Editing an antibody against a bacterial helix-turn-helix protein

The target is a bacterial helix-turn-helix domain-containing protein: MTNSDDKGSDKPFLNTVEAAAWLRLTKNTLEKMRVNGRGPAYRKHGRYVRYHIEDLIEYSQANKRRSTSDAD

The starting binder is an antibody Fv: VH: QVQLQHSGGGLEQPGGSLRISCAASGFTFSDYYMSWVRQAPGKGLQWVSTISTDGGTTHYADSVRGRFTVSRDTSKNMVYLQMNSLRVEDTALYYCVKTSVLDDFWGQGTLVTVSS VL: DIQMTQSPATLSVSPGETVTLSCRASQSVKPVLAWYRHKAGQAPMILVSGADRLASGAPARFSGSGYGTEFTLTITSLQSEDFAVYYCLQQYHSPYTFGQGTKVEVK

The predicted pose of the binder on its target:
Amino acid sequence: MTNSDDKGSDKPFLNTVEAAAWLRLTKNTLEKMRVNGRGPAYRKHGRYVRYHIEDLIEYSQANKRRSTSDAD
Amino acid sequence: QVQLQHSGGGLEQPGGSLRISCAASGFTFSDYYMSWVRQAPGKGLQWVSTISTDGGTTHYADSVRGRFTVSRDTSKNMVYLQMNSLRVEDTALYYCVKTSVLDDFWGQGTLVTVSS
Amino acid sequence: DIQMTQSPATLSVSPGETVTLSCRASQSVKPVLAWYRHKAGQAPMILVSGADRLASGAPARFSGSGYGTEFTLTITSLQSEDFAVYYCLQQYHSPYTFGQGTKVEVK
């Protein structure tokens, strides 16, 4: 309905199960990250949460740098 | 157990129309993108169409854009491909696919033959 | 549209060999690349997703690598069921596109 012209529609969106698998996390872990304000960017449409593949890729790159770079 | 059951294939003439269908079970249908993939005789695989979870976003291969329409009915767990202005090169085995960038599930396919 | 080019077109090998198949994208698909095995008379089977993630149910002898435009699938210790056609698929840009396939046949 409202998202037939969604920005970035030429790239896939993932549900929470798929996004967790992409990140090699459990669904529960990703949900807790979301509640705690951590993890990749996500989008809400009603009750559904969707993750854009670009945001998952970006999170993986930033999280790698944060973990490795911040080790000082 | 995920199941994707095909129906609606068959023989049609060039310029004709045909609708093929896929009944889904064993997963939360409304949570997943669905796609159609085809393979013409002696050819490779071609991704034909994809439809988003709510049906609001659709994508098509250039060769079928404007002729084919993908749709879904969440209340019936059905995916449809309406094929109009059929051409001989649309002859193929058509697979319904529960789509993900990580994991997918393919039906066994339904044959569509377009010949005069 | 993103063009996916697979090489070689055909590979003749013996059971037990290790082989590497290649897939090149016309522009970056980042890691959003899957590999499929397609045996005659069956639906295609996903082997690797996200360039290097072994798919659920795929045998451990399969592994993938790559990022951007160049990707490989490695099959160690080829089994009888591995004589089939292999496809790469990019799902980063719509429309999704397959490569033309690599046929792996018994020598």

The site combines a loop, running from Ser9 to Asn15, with helical residues including Glu18, Ala21, Trp22, Ile53, Glu54 and Ile57. Target residues have no prefix, while H: and L: mark the binder's heavy and light chains, each numbered sequentially. All structures and binding outcomes here are computed predictions, not measurements.

What happens with H:S100H/H:V101Y/L:V32M? H:Ser100 hydrogen-bonds to Glu18, H:Val101 nestles against Pro12, Leu14 and Trp22, and L:Val32 grazes Trp22, Ile53 and Ile57.

Result: Predicted affinity is far lower, and the binder cannot be placed reliably. All three side chains grow, so crowding is a plausible cause.

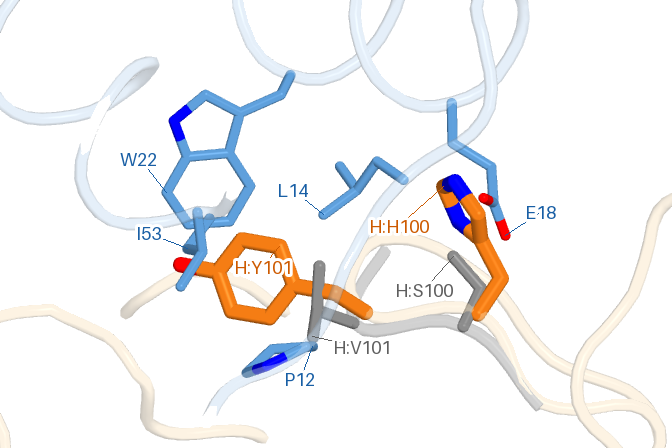
H:V101Y/H:S100H overlaid on the parent's pose near Pro12, Glu18 and Trp22, with old side chains gray, new ones orange and target residues blue. Only one of the repeated predictions is pictured each time, with dashes for its possible hydrogen bonds; the discussion ignores those that don't recur across predictions.

How does H:Y32D/L:Y92I fare? H:Tyr32 rests on Glu18, while L:Tyr92 lies against Lys11 and Ile53 and hydrogen-bonds to Glu54.

Result: The pair is predicted to be strongly deleterious, leaving no trustworthy pose. Aspartate may repel Glu18, and isoleucine cannot supply tyrosine's hydrogen bond.

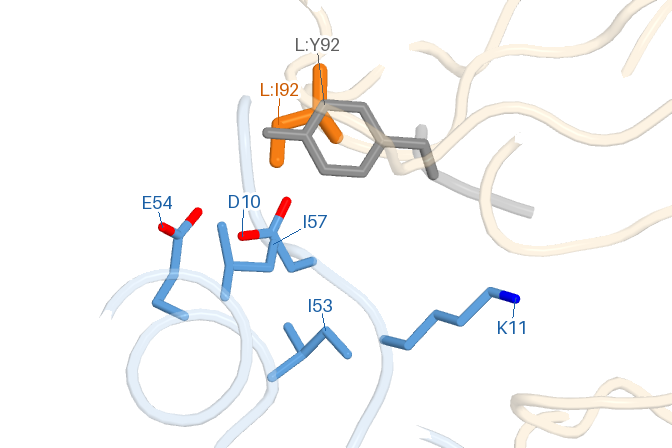
L:Y92I beside Lys11, Ile53 and Glu54.

What about H:S30L/H:S100T? H:Ser30 has no stable target contact, and H:Ser100 bonds to Glu18.

Result: Predicted affinity is lower. H:Leu30 stays out of contact, and H:Thr100 only brushes Glu18. The backbone hydrogen bond from H:Asp31 to Asn15 disappears, as does H:Tyr32's packing against Glu18. Threonine's extra methyl may nudge these loops out of position.

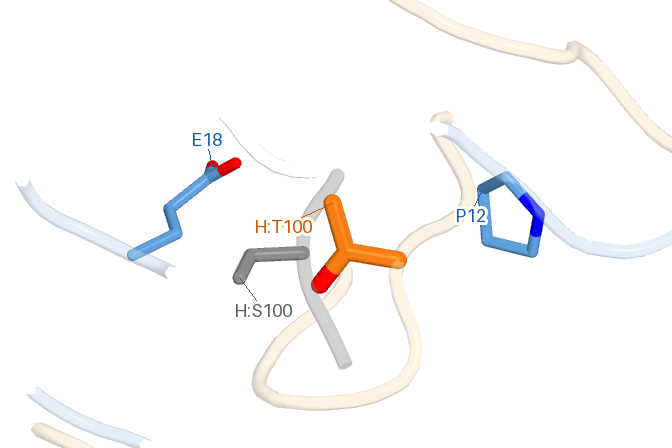
H:S100T with Pro12 and Glu18.

What does H:D104N/L:P31N/L:H93F do? H:Asp104 makes no lasting contact, L:Pro31 sits against Trp22 and Ile57, and L:His93 skims Asp10 and Lys11.

Result: This mutant is predicted to be beneficial and becomes the parent sequence. H:Asn104 remains uninvolved, L:Asn31 keeps only Trp22, and L:Phe93 settles against Lys11, probably along its hydrocarbon stem. The unchanged L:Val32 now packs against Trp22 and Ile53. Snugger hydrophobic contact may explain the gain, though no single edit can be credited.

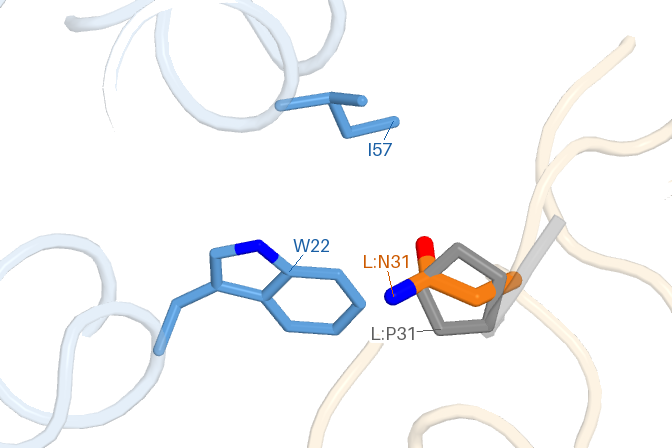
L:P31N next to Trp22 and Ile57.

How does the binder respond to H:T99G/L:Y96R? H:Thr99 lightly touches Glu18, and L:Tyr96 just reaches Pro12.

Result: Predicted affinity falls sharply. The binder docks differently, with L:Arg96 forming a salt bridge to Glu54 and H:Gly99 grazing that same residue. The new charge pair apparently cannot make up for the original fit.

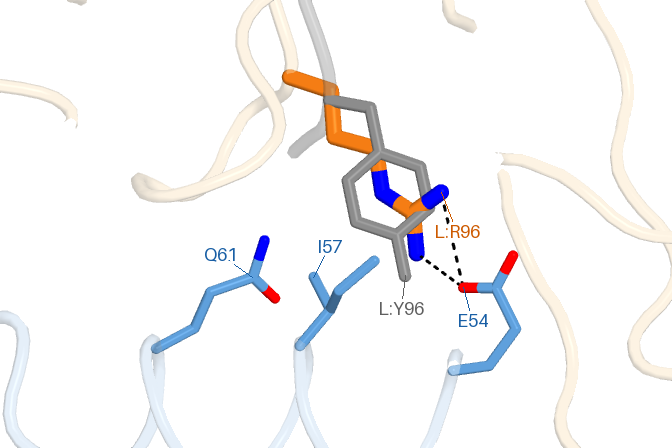
L:Y96R near Glu54, Ile57 and Gln61, with the parent overlaid on the mutant's pose.

What comes of H:V101I/L:V32L/L:R53M? H:Val101 contacts Pro12, Leu14 and Trp22, and L:Val32 contacts Trp22 and Ile53. L:Arg53 leans on Trp22 and hydrogen-bonds to the backbone of Ala21 and Trp22, close to the similarly charged Arg24.

Result: The combination is predicted to be highly deleterious. H:Ile101 adds Ile53, L:Leu32 adds Ile57 and L:Met53 rests on Arg24, but the arginine's hydrogen bonds vanish, along with the backbone-to-backbone bond between L:Ser94 and Asp10. Extra nonpolar contact seems a poor trade for those bonds.

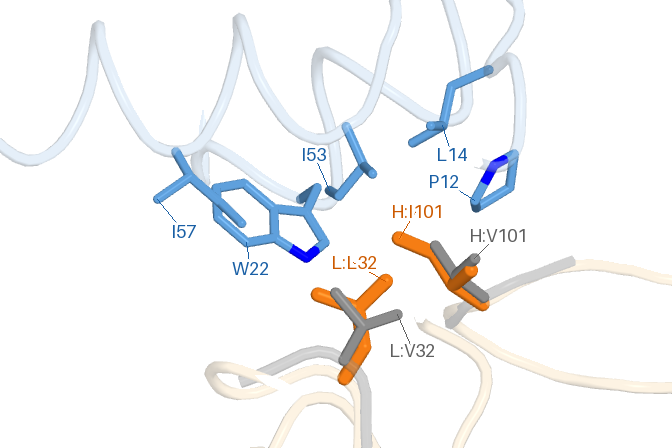
H:V101I/L:V32L among Pro12, Leu14, Trp22, Ile53 and Ile57.

Where does H:N104D/L:F93S lead? It restores aspartate at H:Asn104, which has no steady contact, and replaces the L:Phe93 ring lying on Lys11.

Result: The mutant has lower predicted affinity. L:Ser93 hydrogen-bonds to Asp10 and L:Lys30 regains a salt bridge to Glu54, but the ring's contact is gone and L:Tyr92 loses Ile53. Packing may matter more here than added polar contacts, although the restored charge could also contribute.

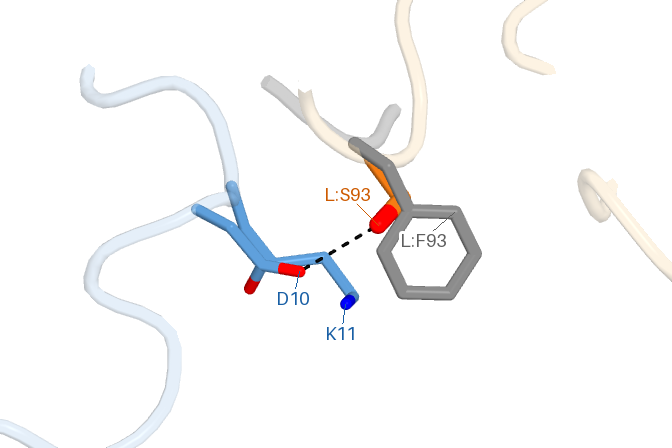
L:F93S alongside Asp10 and Lys11.

What is the effect of H:D31H/H:L102F? H:Asp31 bonds to Asn15 through its backbone, and H:Leu102 fits against Glu18, Ala21 and Trp22.

Result: Predicted affinity is much lower, and no dependable pose emerges. Phenylalanine may be too bulky against this helix, but the histidine's share is unknown.

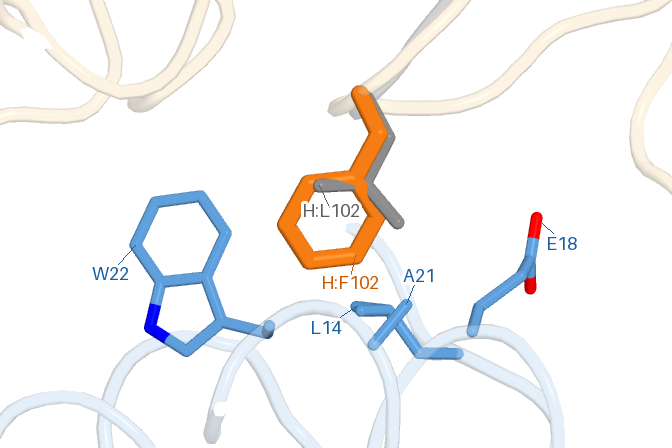
H:L102F with Leu14, Glu18, Ala21 and Trp22.

How about L:N31Q/L:Y92H? L:Asn31 touches Trp22, and L:Tyr92 spans Lys11, Ile53 and its hydrogen-bond partner Glu54.

Result: A strongly deleterious effect is predicted. L:Gln31 reaches both Trp22 and Ile57, but L:His92 makes only glancing contacts and L:Val32 loses Trp22. Histidine is probably too short to stand in for tyrosine.

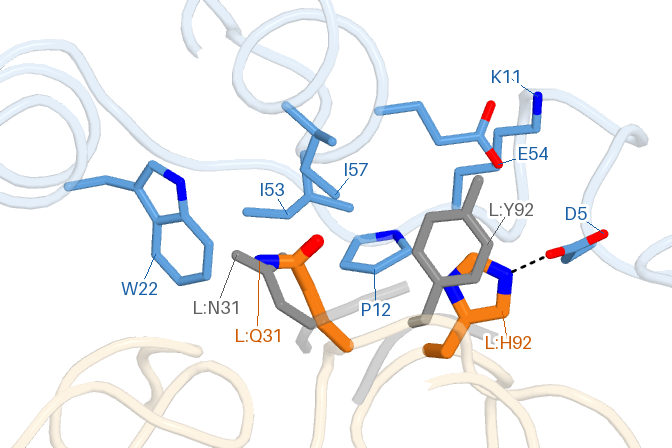
L:Y92H/L:N31Q near Lys11, Trp22, Ile53, Glu54 and Ile57.

What follows from H:L102N/L:K30Y/L:R53T? H:Leu102 and L:Arg53 both engage the helix around Ala21 and Trp22, while L:Lys30 lies against Ile57.

Result: Predicted affinity drops steeply. The pose changes, and none of the new residues holds a steady contact. Short polar side chains at H:102 and L:53 likely release the grip on that helix.

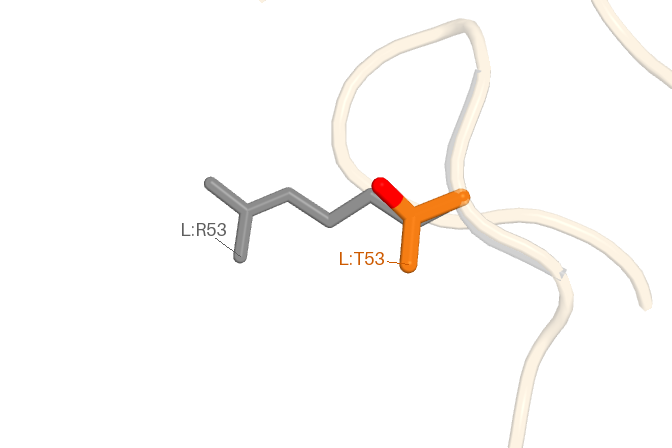
L:R53T, with the parent superimposed on the mutant's pose.

How does H:Y32R/H:S100Q/L:V32P compare? H:Tyr32 and H:Ser100 both contact Glu18, and L:Val32 meets Trp22 and Ile53.

Result: These edits are predicted to be very deleterious, and the binder's placement is uncertain. Glutamine may not fit where serine does, and proline could distort its loop, outweighing any attraction between arginine and Glu18.

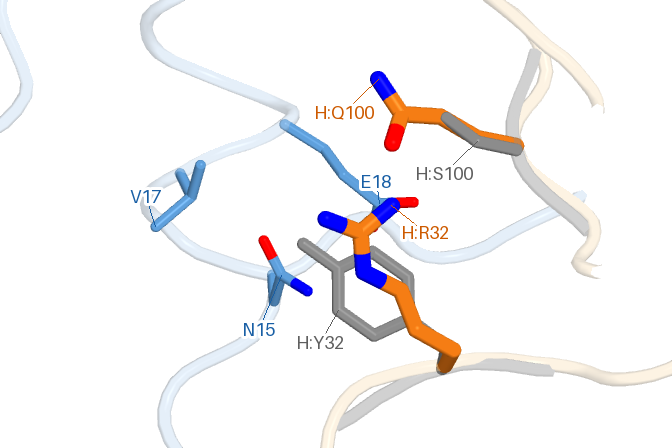
H:S100Q/H:Y32R on the parent's pose, beside Asn15, Val17 and Glu18.

What does L:V32T/L:G50K bring? L:Val32 sits on Trp22 and Ile53, and L:Gly50 only skirts Trp22.

Result: Predicted affinity is far lower. The binder shifts, putting L:Thr32 against Arg43, while L:Lys50 forms salt bridges with Asp55 and Glu58 near Arg43's like charge. Added polarity and bulk may be unwelcome beside Trp22.

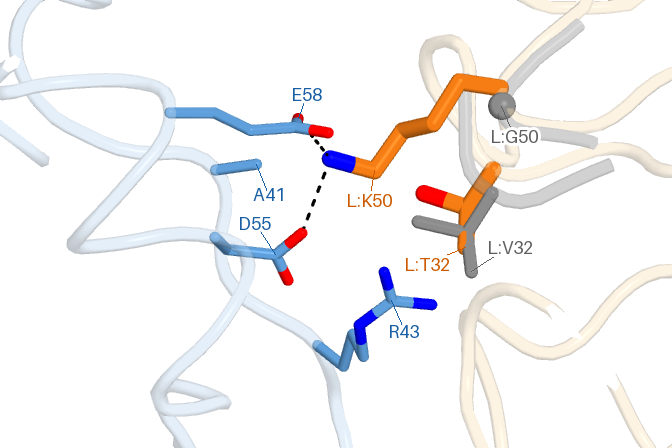
L:G50K/L:V32T near Arg43, Asp55 and Glu58, with the parent laid onto the mutant's pose.

And H:T99R/L:Y92K/L:F93D? H:Thr99 brushes Glu18, both light-chain rings lie on Lys11, and L:Tyr92 also engages Ile53 and Glu54.

Result: The mutant is predicted to be severely deleterious, with no reliable pose. The new charges look complementary to the target's, but probably cannot replace aromatic packing.

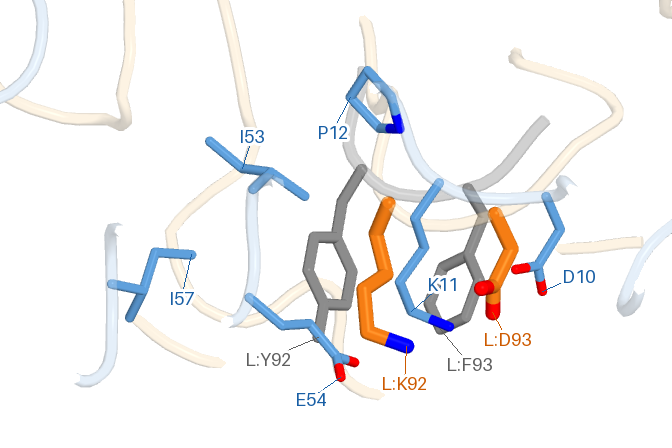
L:Y92K/L:F93D on the parent's pose, near Asp10, Lys11, Ile53 and Glu54.

What happens with H:S30D/H:D54P? Neither H:Ser30 nor H:Asp54 touches the target consistently.

Result: Predicted affinity is higher, and this mutant becomes the parent sequence. H:Asp30 makes no steady contact, and H:Pro54 just grazes Arg50. Elsewhere, H:Tyr33 gains packing against Pro12 and L:Asn31 loses Trp22. Proline might stiffen its loop, but the contacts do not clearly explain the gain.

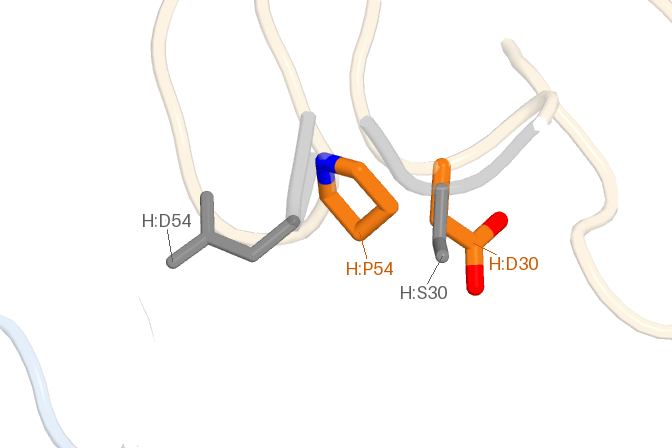
A close view of H:D54P/H:S30D.

How does H:P54S/H:T99E/L:R53S turn out? H:Pro54 and H:Thr99 lightly touch Arg50 and Glu18 respectively, while L:Arg53 bonds to the backbone of Ala21 and Trp22.

Result: Much lower affinity is predicted, without a credible pose. L:Ser53 probably cannot reach that backbone, and H:Glu99 may repel Glu18.

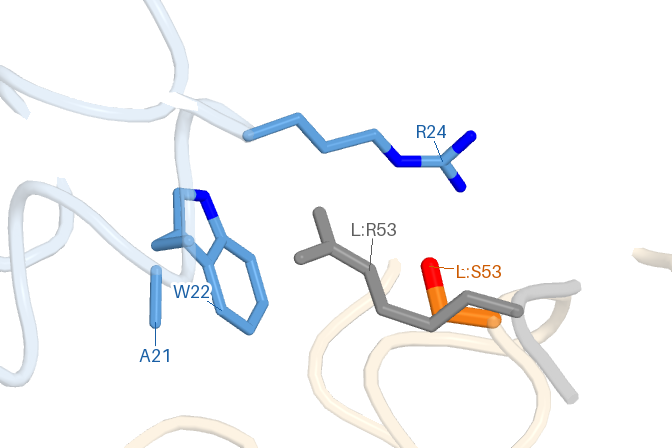
L:R53S on the parent's pose, with Ala21, Trp22 and Arg24.

What of H:P54N/H:L102N/L:Y96R? H:Pro54 skims Arg50, H:Leu102 covers Glu18, Ala21 and Trp22, and L:Tyr96 grazes Pro12.

Result: The set is predicted to be strongly deleterious, and the pose is unresolved. Losing leucine's hydrophobic contact is one likely cause, though that edit is never tested alone.

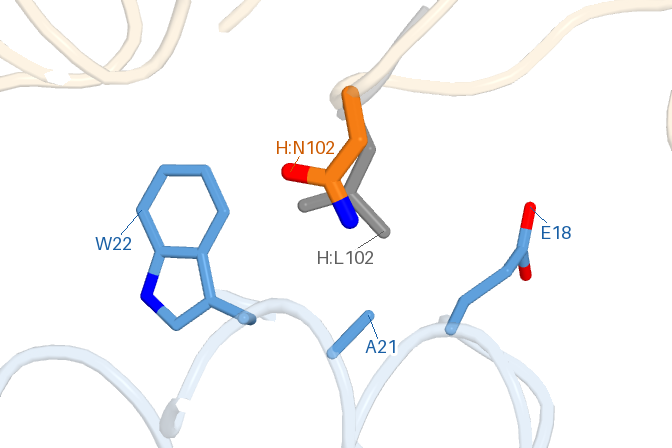
H:L102N on the parent's pose, beside Glu18, Ala21 and Trp22.

The best design carries H:S30D/H:D54P/H:D104N/L:P31N/L:H93F, with a confidently modelled interface and far higher predicted affinity than the start: VH: QVQLQHSGGGLEQPGGSLRISCAASGFTFDDYYMSWVRQAPGKGLQWVSTISTPGGTTHYADSVRGRFTVSRDTSKNMVYLQMNSLRVEDTALYYCVKTSVLDNFWGQGTLVTVSS VL: DIQMTQSPATLSVSPGETVTLSCRASQSVKNVLAWYRHKAGQAPMILVSGADRLASGAPARFSGSGYGTEFTLTITSLQSEDFAVYYCLQQYFSPYTFGQGTKVEVK

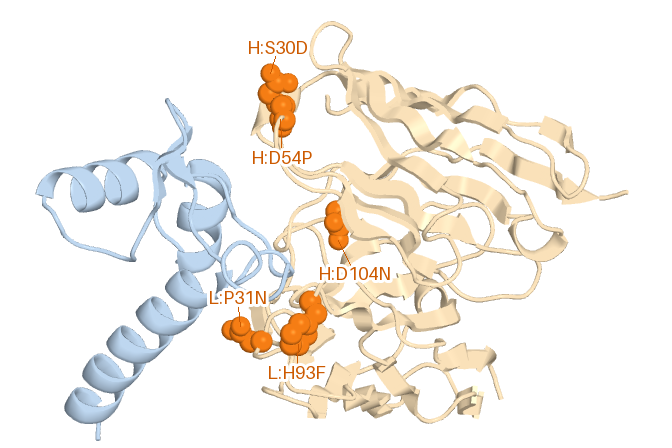
The final complex, with the target pale blue, the binder pale orange and side chains that differ from the start as orange spheres.

The predictions favor medium-sized hydrophobic side chains around Trp22, supplied by H:Val101, H:Leu102 and L:Val32, with the long L:Arg53 donating hydrogen bonds to the nearby backbone. Glu18 is best served by the small hydroxyl-bearing H:Ser100 and the ring of H:Tyr32. Aromatics are favored against Lys11, where L:Phe93 joins L:Tyr92, which also bonds to Glu54. Further hydrogen bonds link L:Ser94 to Asp10, H:Tyr33 to Phe13, H:Asp31 to Asn15 and H:Thr53 to Arg50.

Because every mutant combines edits, lessons about single positions remain inferences. Still, the predictions argue against enlarging the central side chains, making the hydrophobic ones polar, or trading packing for salt bridges. They favor keeping the core intact and refining its rim.